Substitutions in a nanobody designed against ribosomal protein bS20

A tyrosine is the only aromatic residue in the largely helical site considered here, on the bacterial small ribosomal subunit protein bS20. The binder is a 116-residue nanobody (VHH). Every structure, and every gain, loss or lack of change in binding, is a computational estimate rather than a measurement.

Target sequence: MPNTRSAAKRVRSSQARRLYNRSIKSRVRTLVKKFEQAVQSGEKELAVERYRAAASALDKAAAKGVVHKNLAARKKSRMATKLASLA

Starting nanobody: EVQLQASGGGLVQAGGSLRLSCAASRSLSIFLLMGWYRQAPGKQRELVASIFDDGFTNYPDSVKGRFAISRDNAENTVYLQMNSLKPEDTAVYYCNTLDFRARSFWGQGTQVTVSS

Co-folded model of the target and the binder:
């Protein structure tokens, strides 16, 4: 058995990483939902602001490997279509 | 004030190509989204291509693989390269920009006619 100090440190580091990744995914979901709500309500300025926040969060999550790049691209494409409808 | 000047339309045979240009009176850096729309007689205006400030592009399935949007920031110009043109692409084409405050600006239309 590895020493308990070393094992405990690895467990704490792994737990921190899992919580961090979960918080990123949760934030991404929230930002996308907020964007969609702004579009649905016809709030154009808010929709632009929230598109920028959601798109940035998706790109960052994909760059960190927290979400797959294909998922990020697909969600951005759907958001882009909705934003263009406000033009 | 933003002014957009669309040009490059014309008559072309099916299978041919055209390049549309949209010259902006302001730096493209003030826009979040720049795009091309088209309207055929009796139809609603539809998006055919868009490009975001970060370079992300989006196309409907009807033109994907045939149309390409691009930009030249030094010339303040957005382009639409249209290849493999079909008679159903016949429409008036408009450029549009959306700034970071959701203000929308439209250019004048340019006619594209694709003959069989």
């Amino acid at each position: 058995m590895p020493n308990t100090r070393s094992a405990a440190k690895r467990v704490r580091s792994s737990q921190a990483r899992r919580l961090y990744n979960r918080s990123i995914k949760s934030r991404v979901r929230t930002l996308v939902k907020k964007f969609e709500q702004a579009v649905q309500s016809g709030e154009k300025e808010l929709a632009v602001e929230r598109y920028r926040a959601a798109a940035s969060a998706l790109d960052k999550a994909a760059a960190k490997g927290v979400v797959h790049k294909n998922l990020a691209a697909r969600k951005k494409s759907r958001m882009a279509t909705k934003l263009a409808s406000l033009a | 004030e933003v002014q957009l000047q669309a040009s490059g339309g014309g008559l072309v045979q099916a299978g041919g190509s055209l390049r549309l240009s949209c010259a902006a009176s302001r730096s493209l850096s003030i826009f979040l989204l720049m795009g091309w729309y088209r309207q055929a007689p009796g139809k609603q205006r539809e998006l055919v291509a868009s490009i975001f400030d970060d370079g992300f592009t989006n196309y409907p399935d009807s033109v994907k693989g045939r149309f390409a949007i691009s930009r030249d920031n030094a010339e303040n110009t957005v382009y639409l390269q249209m290849n493999s043109l079909k008679p159903e692409d016949t429409a008036v084409y408009y450029c549009n920009t959306l700034d970071f405050r959701a203000r929308s600006f439209w250019g004048q239309g340019t006619q594209v006619t694709v003959s069989s």

Numbering is sequential along each chain and follows no antibody scheme. At the outset, the target's tyrosine, Y51, lies against binder residues L32 and F52. Each candidate carries one substitution in the running best, which is initially the starting nanobody.

N58H alters a CDR2 asparagine that hydrogen-bonds to target S77 and T81 and rests against A80. For this variant, predicted affinity rises sharply relative to the running best. Histidine keeps the bond to T81 and lies against S77 and A80, while binder L98 loses target L83. The ring may cover this stretch of helix better than the amide. N58H is carried forward.

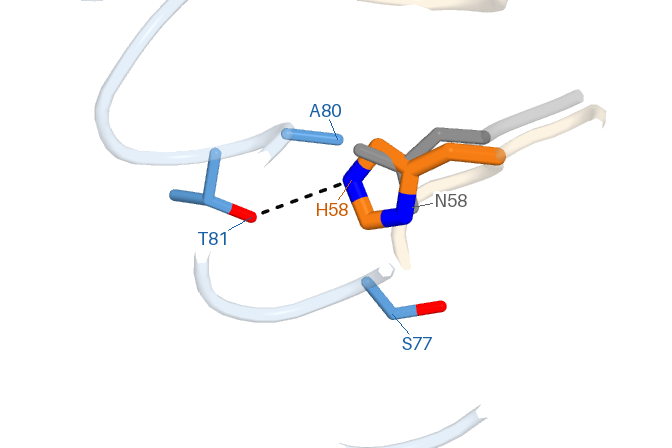
N58H beside target S77, A80 and T81, with the old side chain gray, the new one orange and target residues blue. In every panel, a dashed line is a polar contact in that particular model; the text goes by what most predictions agree on, which may be fewer bonds.

D54Y replaces a CDR2 aspartate that forms a salt bridge with target K76, close to the like-charged D59. In this variant, the modelled association is much weaker than in the running best. No reliable pose emerges, but the salt bridge may matter more than relief from repulsion.

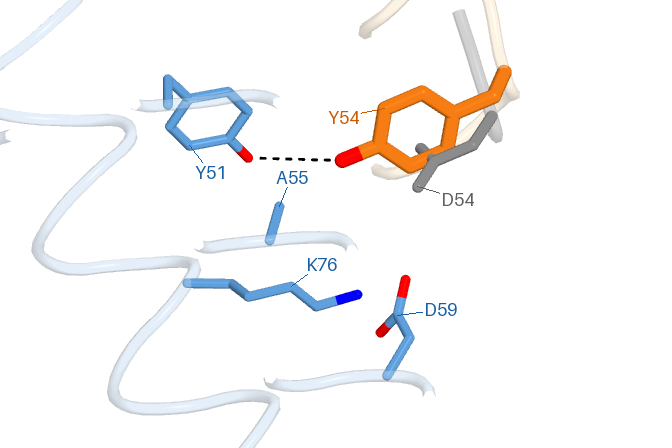
D54Y with target Y51, A55, D59 and K76.

F52L shrinks a CDR2 residue that contacts target Y51, A80 and L83. On evaluation, the substitution helps predicted binding and is retained. Leucine keeps only Y51, and binder H58 stops packing against target S77 and A80. However, binder L32 gains target L83, binder L33 gains target A84, and framework Y37 hydrogen-bonds to the A84 backbone. The smaller residue plausibly lets its neighbours settle closer.

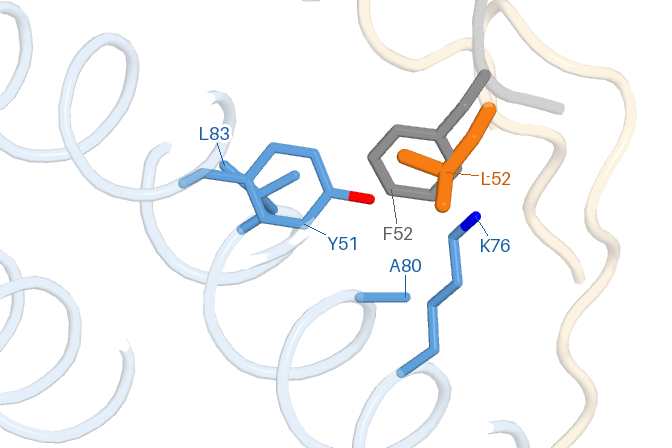
F52L with target Y51, K76, A80 and L83.

L32R puts a charge in CDR1, where leucine lies against target V48, Y51 and L83. The computed verdict is greatly weakened binding relative to the running best. The variant cannot be placed with confidence, and arginine is probably ill suited to this hydrophobic patch.

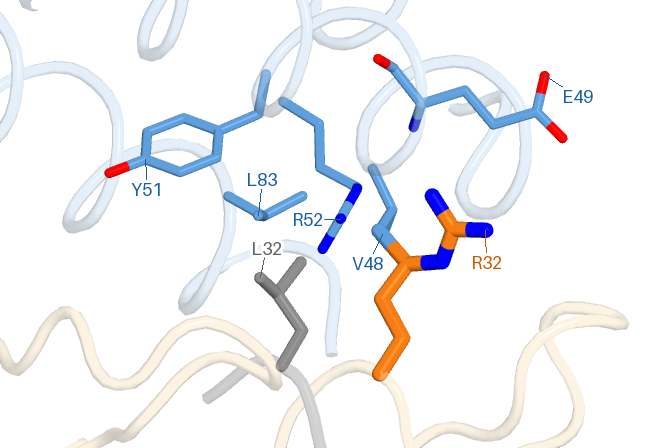
L32R with target V48, E49, Y51, R52 and L83.

Consider L33F, at a CDR1 leucine touching target L83 and A84. Relative to the running best, expected affinity is lowered. Phenylalanine keeps A84 but loses L83, although binder L98 gains target L86. A flat ring may fit here less well than a branched chain.

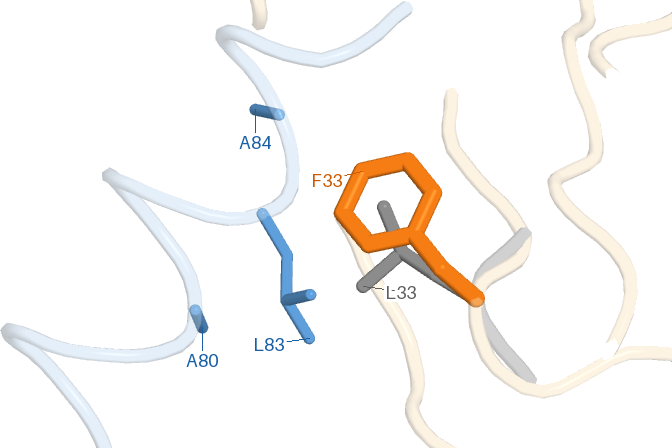
L33F with target A80, L83 and A84.

F56I replaces a CDR2 ring resting on target K76 and S77. In comparison to the running best, this candidate shows a gain in predicted affinity. Isoleucine keeps those contacts and adds A73, while binder L52 reaches target A80 and the backbone of binder T57 hydrogen-bonds to target S77. Closer seating of CDR2 seems to outweigh the loss of binder R101's salt bridge to target E45 and binder S104's contact with target A87. The running best becomes F52L/F56I/N58H.

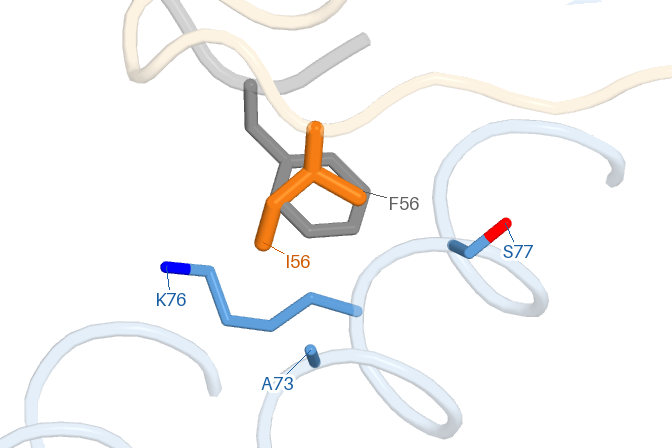
F56I with target A73, K76 and S77.

H58N restores asparagine where histidine now only hydrogen-bonds to target T81. For this variant, computed affinity stays about level with the running best. Asparagine bonds to both S77 and T81. Histidine's earlier advantage may have depended on packing that disappeared with F52L. H58 remains in place.

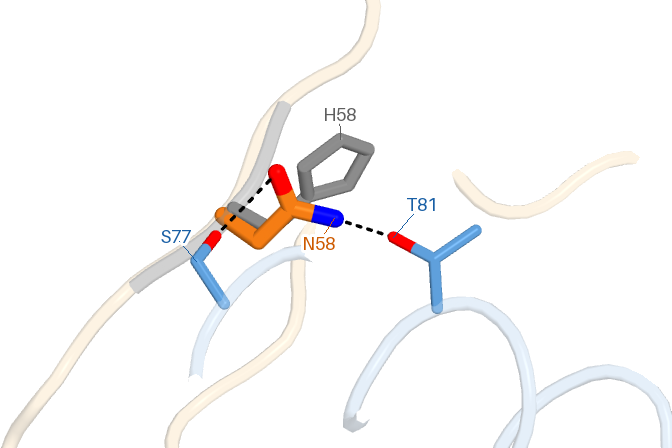
H58N with target S77 and T81.

A102W enlarges a CDR3 alanine nestled against target K44, E45 and V48. In this variant, predicted binding is far weaker than in the running best. No dependable pose is obtained, and the likeliest explanation is that the indole has no room so close to the helix.

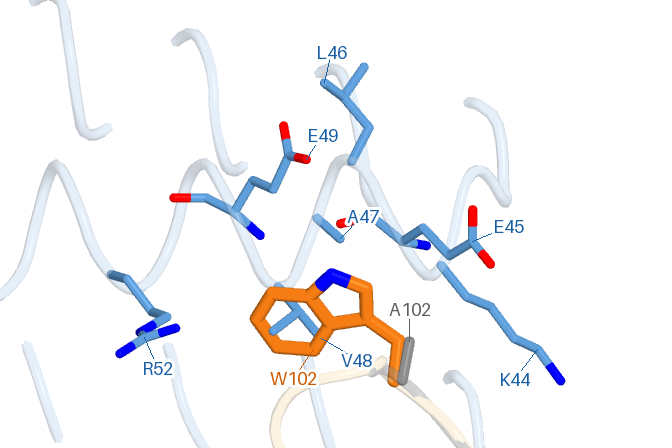
A102W laid onto the earlier design's pose, with target residues including K44, E45 and V48.

M34S changes a CDR1 methionine with no persistent target contact. When evaluated, it neither helps nor hurts modelled binding appreciably, and it is not adopted. Serine also makes no lasting contact, consistent with a position outside the interface.

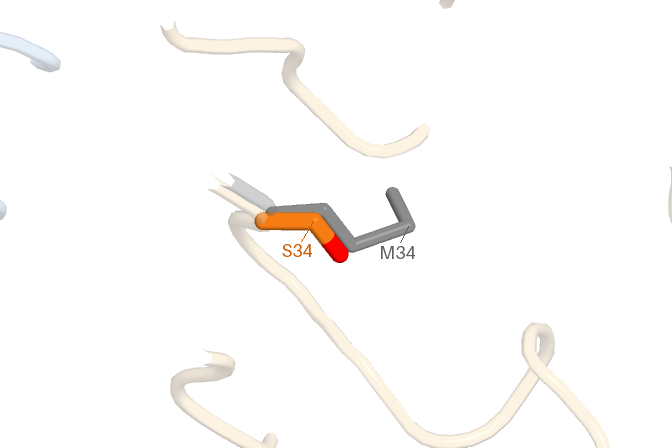
M34S, with no target residue near enough to be drawn.

A102G removes the methyl group facing target K44, E45 and V48. The prediction is essentially unchanged binding, so the running best keeps alanine. Glycine only grazes those residues; binder L98 gains target V48 and binder L32 loses target L83. Together with A102W, this suggests that smallness matters more here than the methyl's contacts.

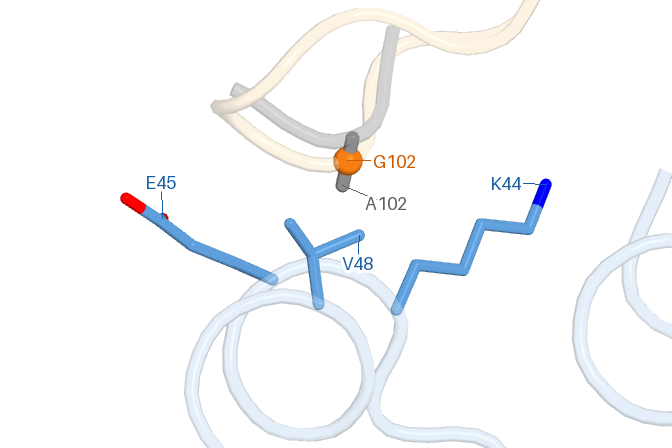
A102G with target K44, E45 and V48.

Consider L32F, at the leucine contacting target V48, Y51 and L83. Relative to the running best, modelled affinity is markedly lowered. Phenylalanine keeps these partners and adds R52, and binder R101 regains its salt bridge to target E45. In CDR2, however, L52 and D54 lose target K76, and I56 loses target A73. The larger ring may shift the nanobody at the expense of that loop.

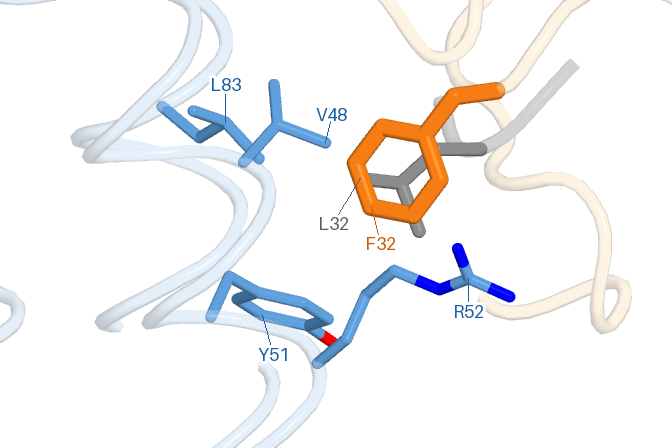
L32F with target V48, Y51, R52 and L83.

R101P replaces a CDR3 arginine that only brushes target E45. In comparison to the running best, this binder shows a large loss of predicted affinity. It has no trustworthy pose, and so slight a contact does not explain the loss. Proline may distort the loop by restricting its backbone.

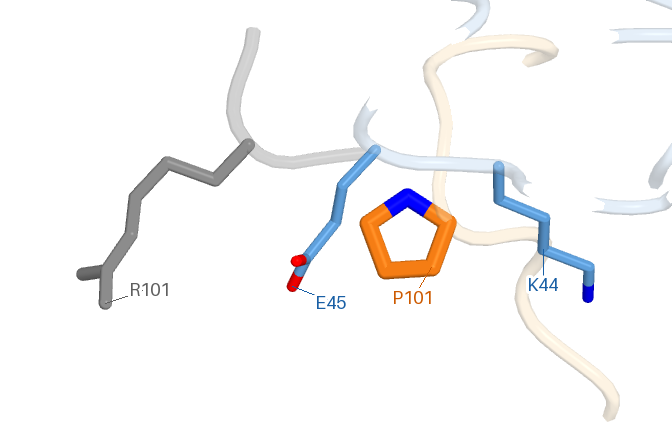
R101P laid onto the earlier design's pose, with target K44 and E45.

D54E lengthens the acidic side chain paired with target K76 near D59. For this variant, expected affinity stays roughly level, and the running best keeps aspartate. Glutamate preserves the salt bridge, packs against K76 and remains near D59, while binder L32 loses target L83. Given D54Y, charge appears more important than exact length.

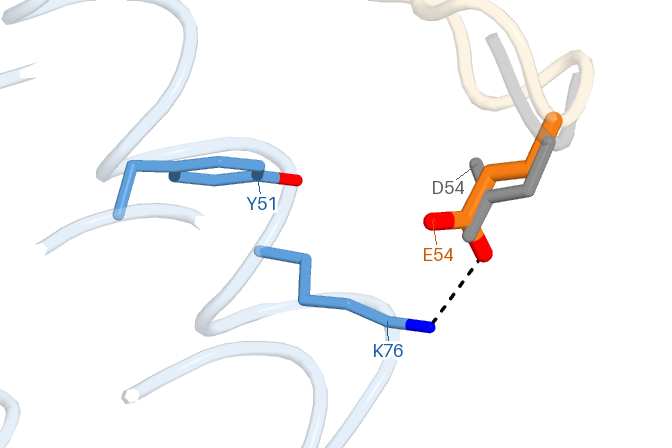
D54E with target Y51 and K76.

L52F restores phenylalanine where leucine now touches target Y51, K76 and A80. In this variant, the computed association is much weaker than in the running best. No convincing pose is found, although the starting design accommodated this ring. The arrangement of CDR2 reached with I56 may leave it too little space.

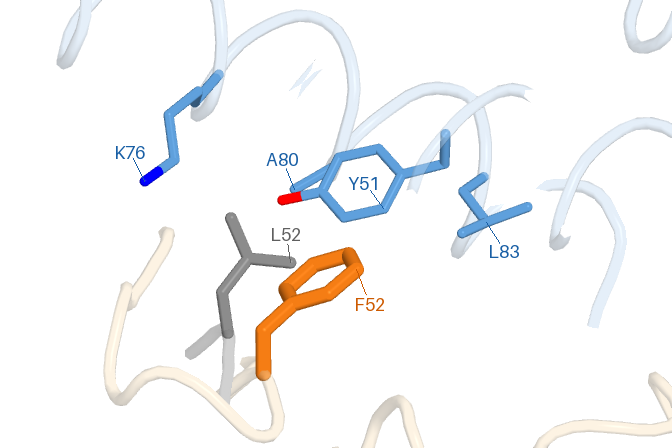
L52F with target Y51, K76, A80 and L83.

L98Y changes a CDR3 leucine that leans on target L83. On evaluation, it hurts predicted binding severely. Tyrosine contacts target V48 and A87 instead, which suggests that the longer, more polar side chain cannot reproduce leucine's fit against L83.

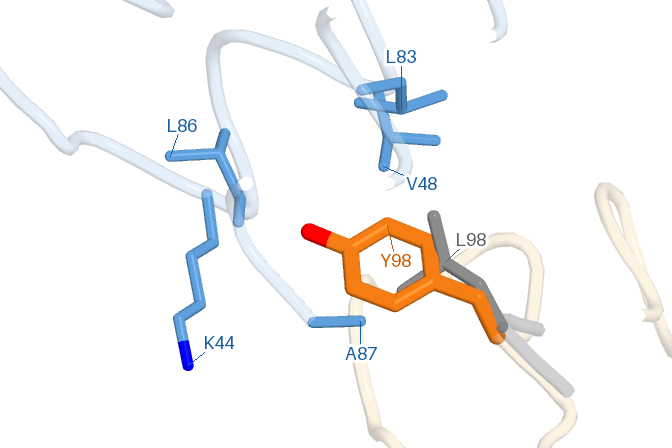
L98Y with target K44, V48, L83, L86 and A87.

R101K exchanges the arginine at the fringe of target E45 for another basic residue. Binding is computed to be about unchanged, and the running best stands. Lysine likewise skims E45, and binder L32 loses target L83. This tolerance fits a backbone explanation for R101P, although the need for a positive charge is not separately tested.

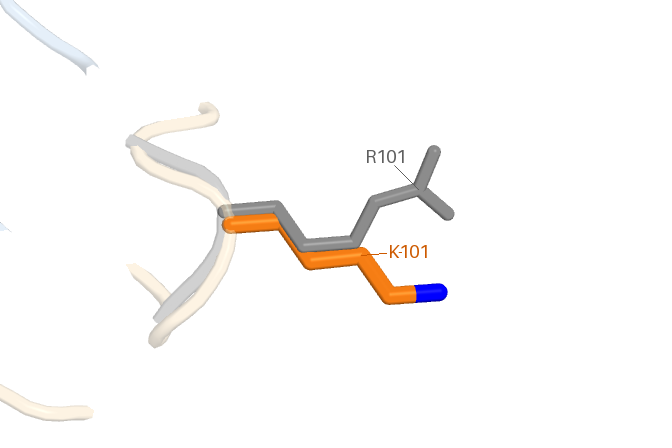
R101K, with no target residue near enough to be drawn.

Consider L33Y, at the leucine lying on target L83 and A84. Relative to the running best, predicted affinity is greatly lowered. Tyrosine keeps only A84. Binder L32 also loses target L83, framework L47 loses target A84, and binder T57 loses its backbone bond to target S77. As with L33F, a ring seems to fit poorly, and the hydroxyl may add to the disturbance.

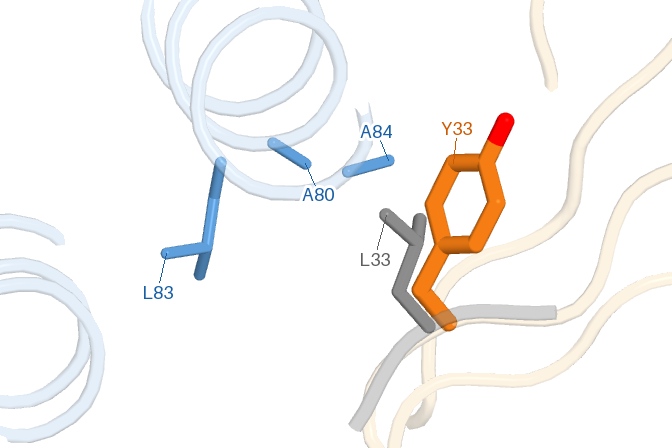
L33Y with target A80, L83 and A84.

L32Q introduces a neutral amide where leucine meets target V48, Y51 and L83. In comparison to the running best, this candidate shows a steep loss of modelled affinity. Glutamine retains only Y51, while binder S104 gains target A87. With L32R and L32F, this implies that both leucine's hydrophobicity and its size suit the patch.

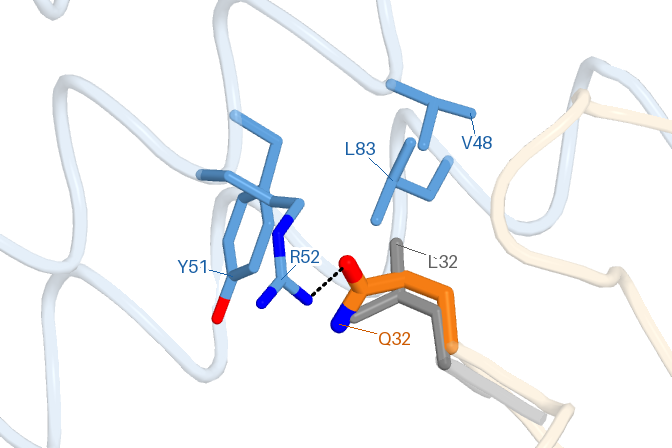
L32Q with target V48, Y51, R52 and L83.

The best design overall is F52L/F56I/N58H. It is predicted to bind far better than the starting nanobody, and its interface is modelled with confidence.

Final nanobody: EVQLQASGGGLVQAGGSLRLSCAASRSLSIFLLMGWYRQAPGKQRELVASILDDGITHYPDSVKGRFAISRDNAENTVYLQMNSLKPEDTAVYYCNTLDFRARSFWGQGTQVTVSS

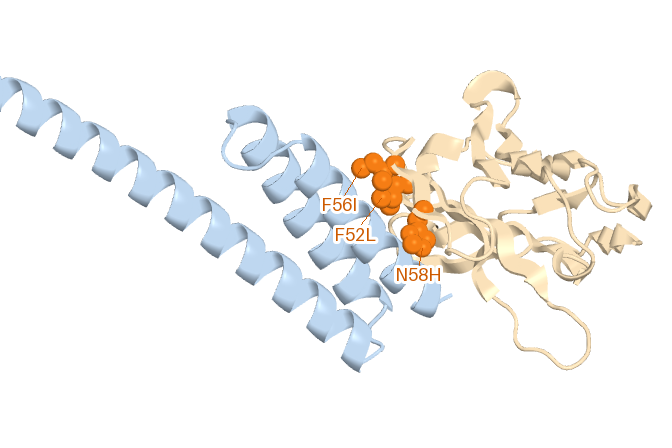
The final complex, with the target pale blue, the binder pale orange and the side chains changed by F52L/F56I/N58H as orange spheres.

Against this target, the predictions favor medium-sized aliphatic side chains at the centre of the interface. Leucines at binder positions 32, 33 and 98 together cover target V48, Y51, L83 and A84, while binder L52 and I56 fit along target Y51, A73, K76, S77 and A80. The favored polar partners in CDR2 are an acidic residue at 54 for target K76, the backbone of 57 for target S77, and histidine at 58 for target T81, with asparagine about equal once L52 and I56 are present. Binder Y37 and L47 meet target A84, binder F100 meets target R52 and binder W106 meets target A87, but these positions are untested.

The predictions also favor alanine or glycine at binder position 102, and tolerate lysine at 101 and serine at 34. They disfavor proline at 101, arginine or glutamine at 32, and the aromatic residues examined at 32, 33, 52, 54, 56, 98 and 102, even where a ring adds a local contact.